The starting design was a helical minibinder of 91 residues, modelled against a largely loop-built surface of a PPPDE domain-containing protein from Pseudogymnoascus. All structures and binding effects were predicted computationally, and none was measured.

Target sequence: MSYTVYTAEYLGSPNHVGLFVETSSDGSGQIYHVVGTILNGMIYENKLGKKPEDSVSFVPGSKKVVGRIGQADMGKLDSLCRSIPPPARQVMLNGSRIDPSKPLRRCGEWVEEVKTAARSNGLIYQ

Starting binder sequence: DNLEEIEFLLKEADKIDIDDYKKHAPLYKKLGEAVAKELGEKKFEKEFKKLMKEKSDIYENLKKKSKDPEEVEFIFFKVVLEFVLEKIYGF

Predicted structure:
Amino acid sequence: MSYTVYTAEYLGSPNHVGLFVETSSDGSGQIYHVVGTILNGMIYENKLGKKPEDSVSFVPGSKKVVGRIGQADMGKLDSLCRSIPPPARQVMLNGSRIDPSKPLRRCGEWVEEVKTAARSNGLIYQ
Amino acid sequence: DNLEEIEFLLKEADKIDIDDYKKHAPLYKKLGEAVAKELGEKKFEKEFKKLMKEKSDIYENLKKKSKDPEEVEFIFFKVVLEFVLEKIYGF
Repeated sequence: MSYTVYTAEYLGSPNHVGLFVETSSDGSGQIYHVVGTILNGMIYENKLGKKPEDSVSFVPGSKKVVGRIGQADMGKLDSLCRSIPPPARQVMLNGSRIDPSKPLRRCGEWVEEVKTAARSNGLIYQ
Repeated sequence: DNLEEIEFLLKEADKIDIDDYKKHAPLYKKLGEAVAKELGEKKFEKEFKKLMKEKSDIYENLKKKSKDPEEVEFIFFKVVLEFVLEKIYGF
């Protein structure tokens, strides 16, 4: 048994991005994402989520297919997510960059890193 | 300190489910007040109203997705305030 994996965006500045695995026929499933801000540092969260389109804050048209994952591999996806550090604290309260030599790294960048690693490991396949 | 209050309120909001607007609303009200104090009331009002107009398509789309006008108003307020925070402070 396998599930479709999506990325989905939710209203924010910048938009919030999550990796969503559709596990139910009603379109609900599991979201893998980081929450928080680069002011405070972000934390990895893995939870049940409703169909992305049913969230009021869902960005229309932002649900994009990444690939498929085997049901038996869901725990490996969680382990992979935990192995990729969440975005750290990167700005001071006055807006100054803690390390001005680095580009900002937020939830979208973290999701792209997970997506790339999962594809490279054969965990998420086409 | 007002900047410390902003940091604290953002940390508290991060603990609440993104879809639980009723728990978010009192924190975001306090957050808006702290940002207005920090930026200056006139400048905050000017930036906030400008962004509300620029993002009016978001507001209209929210009205299509939710029949709860309090939810629509809160989510739009939250999004606009987050744009103010990103624009002024980079986060």

The binder's first helix lay against target Gly36, Leu39, Asn40 and Leu93, and the following loop paired binder Asp17 and Asp19 with target Lys47 and Lys50. The third and fourth helices together covered target Leu11 and Val56, with the fourth extending to Ser13. At the binder's C-terminus, Phe91 rested on target Ile38, Leu39 and Val91.

The first mutant, Y89E, replaced a fourth-helix tyrosine that grazed target Leu93 and Gly95. It was disfavored by the calculation. The complex could not be placed reliably, so the cost of bringing a charge near this nonpolar patch remained only a possible explanation.

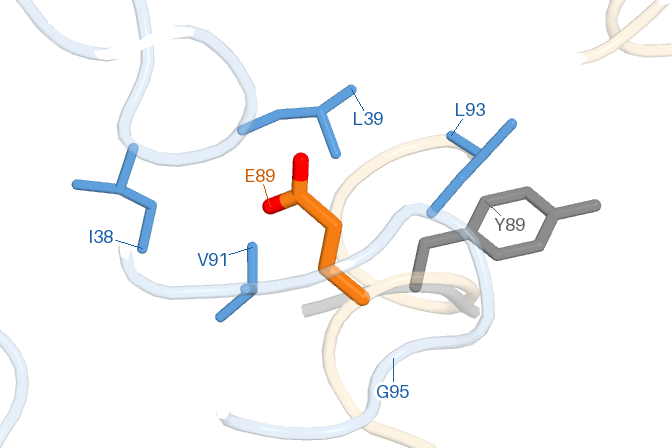
Y89E near target Ile38, Leu39, Val91, Leu93 and Gly95, with the old side chain in gray, the new one in orange and target residues in blue. Throughout, dashed lines are the polar contacts of just the one model drawn; the text follows the consensus of the predictions, so the two can differ.

Earlier in the same helix, E71F put an aromatic ring in place of a glutamate lying against target Val56. The mutation was predicted to weaken binding. Again the binder's position was uncertain, leaving no dependable contacts to interpret.

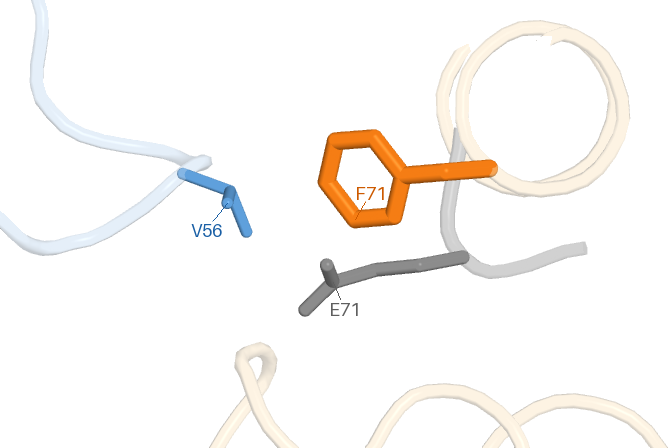
E71F beside target Val56.

In the first helix, E7S shortened a glutamate that lay across target Leu39 and Leu93 and formed a salt bridge with Arg89. The calculation strongly favored this mutant, which became the template for subsequent mutations. Binder Ser7 gave up those contacts and hydrogen-bonded to target Asn40 through both backbone and side chain. A small polar residue probably suited close approach to this loop better than a long, charged one.

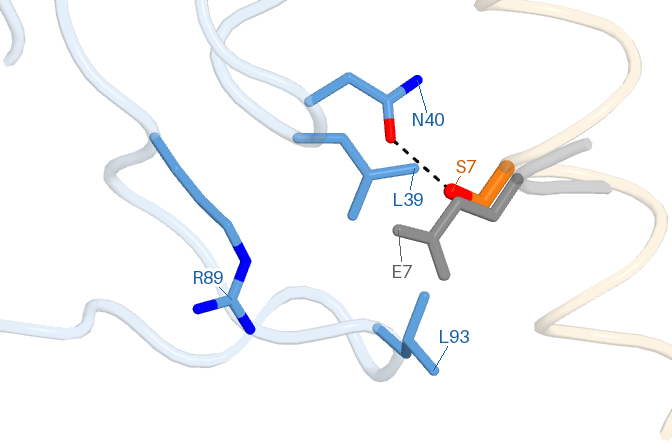
E7S with target Leu39, Asn40, Arg89 and Leu93.

F83A removed a fourth-helix ring that rested on target Ser13. It was predicted to strengthen binding and joined E7S in the template. Binder Ala83 only brushed Ser13, and binder Glu86 lost its hydrogen bond and packing there. However, the backbone of binder Val79 now bonded to that serine, and binder Ile18 met target Tyr10, suggesting that less bulk let the binder settle more favorably.

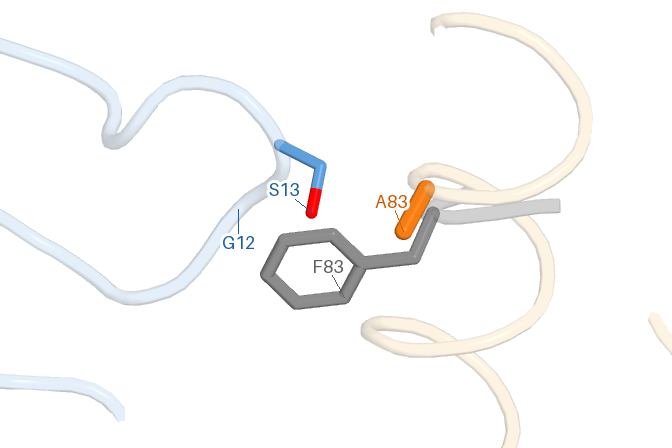
F83A with target Gly12 and Ser13.

F8K introduced a charge at a first-helix position without persistent target contact. Predicted binding was essentially unchanged, and the template kept Phe8. The lysine also failed to engage the target, which probably explained the tolerance, although binder Glu86 regained packing against target Ser13.

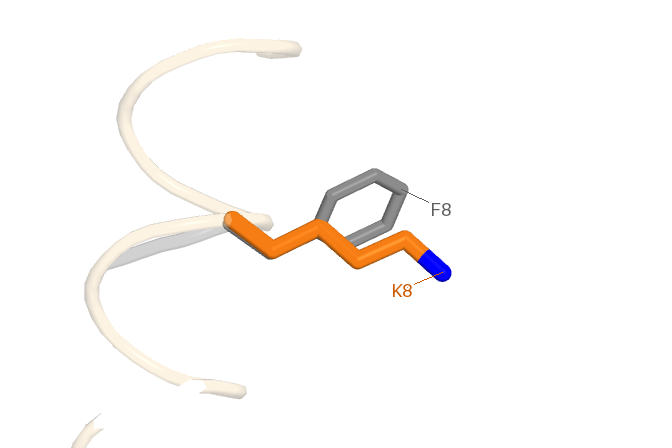
F8K, with no target residue near enough to be drawn.

Binder Lys78, in the fourth helix, lightly touched target Leu11 and was truncated in K78A. The calculation disfavored the change. Alanine made no lasting target contact, so the lysine's reach or charge may have contributed more than its marginal contact implied.

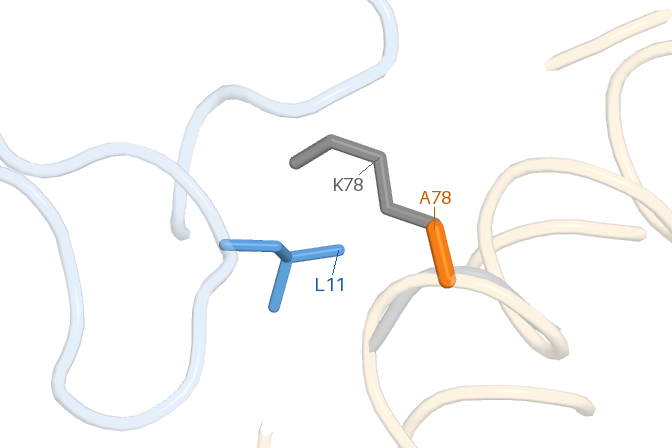
K78A beside target Leu11.

E71Y exchanged the glutamate against target Val56 for tyrosine. Binding was predicted to weaken greatly. Binder Tyr71 still met Val56, but binder Ile75 lost contact with that valine while Leu62 gained it. The ring may have disturbed the local packing, and, as with E71F, the lost charge may also have mattered.

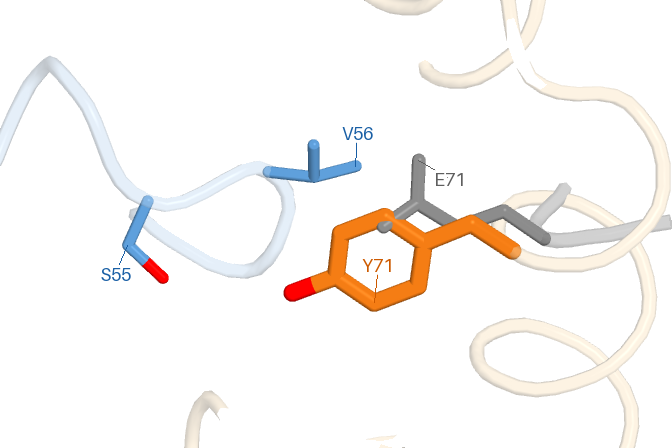
E71Y with target Ser55 and Val56.

In the third helix, K65T replaced a lysine that contacted target Val56 and hydrogen-bonded to the Ser55 backbone. The calculation showed no clear preference, and the mutation was not retained. Threonine kept the Val56 contact without the hydrogen bond, suggesting that this bond added little.

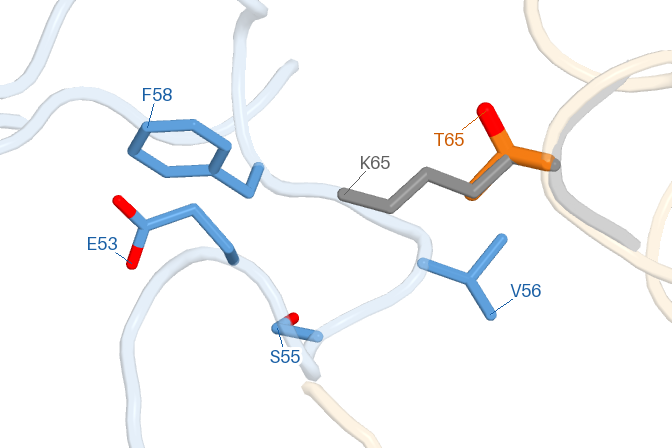
K65T with target Glu53, Ser55, Val56 and Phe58.

D17T altered the loop aspartate that formed a salt bridge with target Lys47. This mutant was strongly disfavored. Threonine still touched the lysine but could not complement its charge, the likeliest source of the penalty. Elsewhere, binder Lys11 left target Asn40 and binder Leu62 reached target Val56.

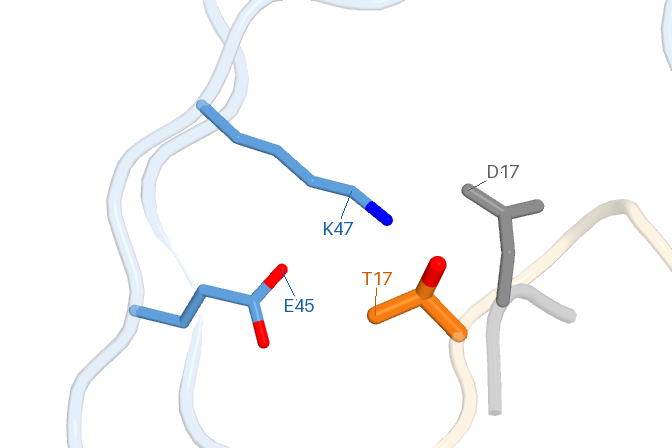
D17T with target Glu45 and Lys47.

Nearby, D19Q replaced an aspartate that paired with target Lys50 and both touched and hydrogen-bonded to Ser55. The mutation was predicted to weaken binding substantially. Glutamine merely skimmed Lys50, and binder Ile18 separated from target Tyr10. New contacts from binder Leu62 to target Val56 and from binder Glu82 to target Ser13 apparently could not replace a short carboxylate serving both partners.

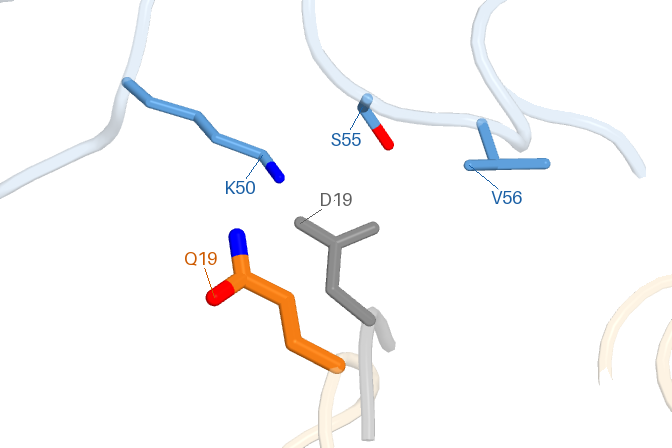
D19Q with target Lys50, Ser55 and Val56.

L10Q placed an amide in the first helix, where leucine had lightly contacted target Leu39 and Asn40. The calculation disfavored it by a wide margin. Glutamine kept those faint contacts and grazed target Thr37, while binder Glu82 bonded to the target Ser13 backbone. These contacts did not explain the loss, though partial burial of a polar group might have been costly.

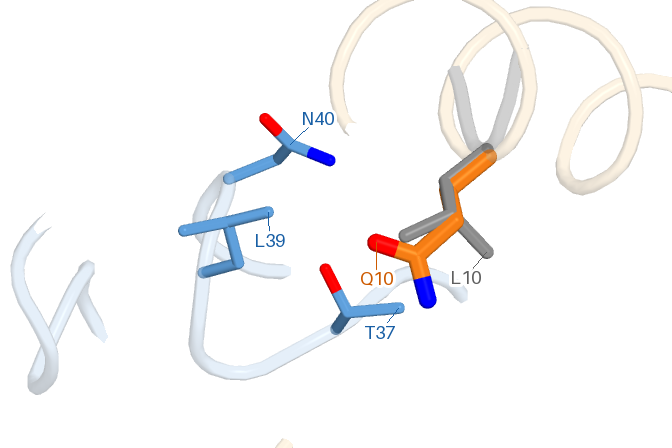
L10Q with target Thr37, Leu39 and Asn40.

With E71N, the glutamate on target Val56 became shorter and neutral. Weaker binding was predicted. Asparagine scarcely reached Val56, although binder Glu82 gained packing and a hydrogen bond at target Ser13. Together with the aromatic mutants, this suggested that glutamate's charge, its flexible length, or both suited the position.

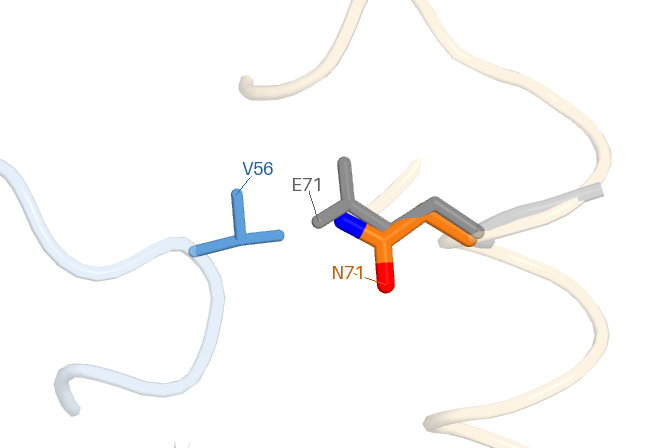
E71N beside target Val56.

E86S shortened a fourth-helix glutamate in loose contact with target Ser13, Pro14 and Arg106. It was disfavored by the calculation. Serine retained only a slight touch on Ser13, while binder Tyr89 settled against target Gly95. The longer acid may have offered useful reach and electrostatic attraction to the arginine.

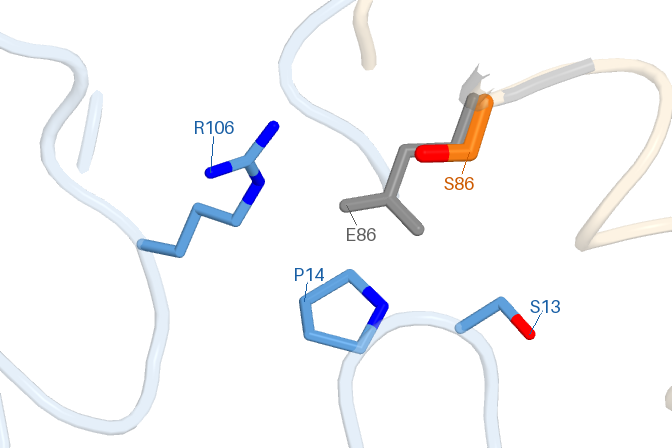
E86S with target Ser13, Pro14 and Arg106.

K65Q substituted glutamine for the lysine spanning target Val56 and the Ser55 backbone. Predicted binding stayed about level, and the template was left unchanged. Glutamine preserved the Val56 contact but not the hydrogen bond, and binder Lys11 lost contact with target Asn40. As with threonine, packing alone appeared sufficient here.

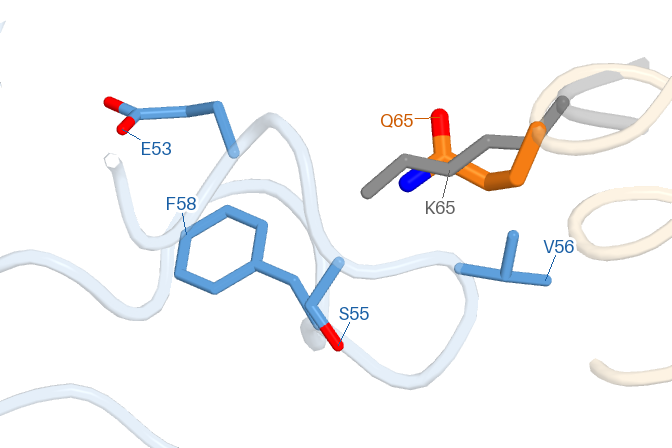
K65Q with target Glu53, Ser55, Val56 and Phe58.

Y89F removed the hydroxyl from a tyrosine that now grazed target Asn94 and Gly95. The mutation was predicted to strengthen binding and entered the template. Phenylalanine made the same light contacts, but binder Glu86 now hydrogen-bonded to target Ser13 and lay against both Ser13 and Pro14. Backbone bonds from binder Val79 and Gly90 to target Ser13 and Arg106, respectively, were lost. Considered with Y89E, the result suggested a preference for a nonpolar ring, perhaps acting partly through its neighbours.

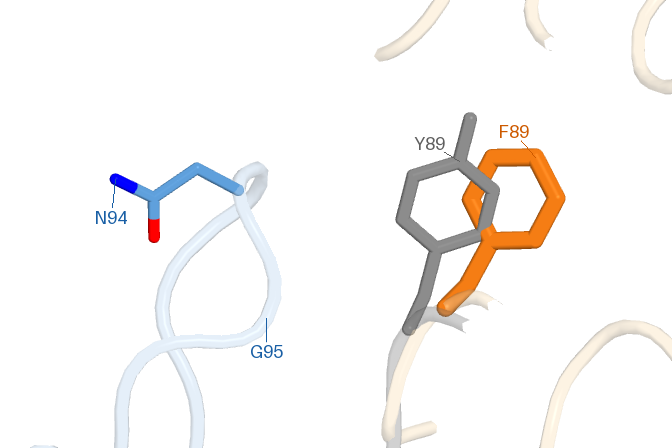
Y89F with target Asn94 and Gly95.

V79H exchanged a fourth-helix valine resting on target Leu11 for histidine. The calculation was indifferent, so valine remained. Histidine lay against target Gly12 instead, plausibly trading one modest contact for another.

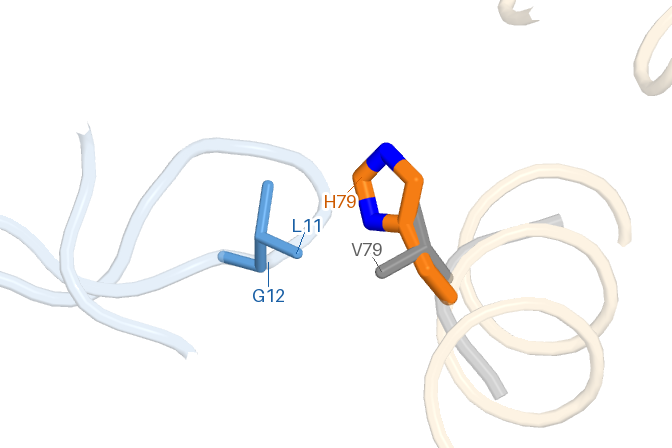
V79H with target Leu11 and Gly12.

The highest-ranked design combined E7S, F83A and Y89F. It was strongly favored over the starting design, and its interface was predicted with confidence.

Final binder sequence: DNLEEISFLLKEADKIDIDDYKKHAPLYKKLGEAVAKELGEKKFEKEFKKLMKEKSDIYENLKKKSKDPEEVEFIFFKVVLEAVLEKIFGF

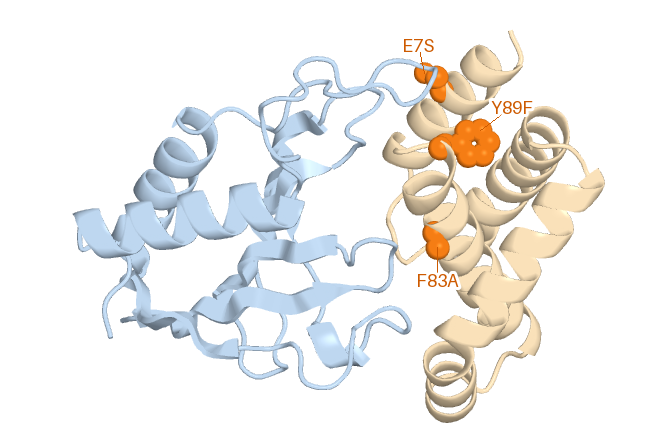
The final complex, with the target in pale blue, the binder in pale orange and side chains differing from the start as orange spheres.

Overall, the predictions favored aspartates at binder positions 17 and 19, facing target Lys47 and Lys50, and a small hydrogen-bonding residue at position 7, facing target Asn40. Near target Ser13, they preferred a small side chain at binder position 83 and a long acidic one at 86. Nonpolar residues suited binder positions 10 and 89 despite their sparse contacts, and glutamate was the best residue tried at 71, beside target Val56. Binder Leu3, Ile58, Leu62, Ile75 and Phe91 supplied hydrophobic packing but were never varied, whereas positions 8, 65 and 79 tolerated the substitutions examined. The calculations argued against neutralizing the loop aspartates, placing a ring or short amide at 71, truncating binder Lys78 or Glu86, and adding polarity at 10 or 89.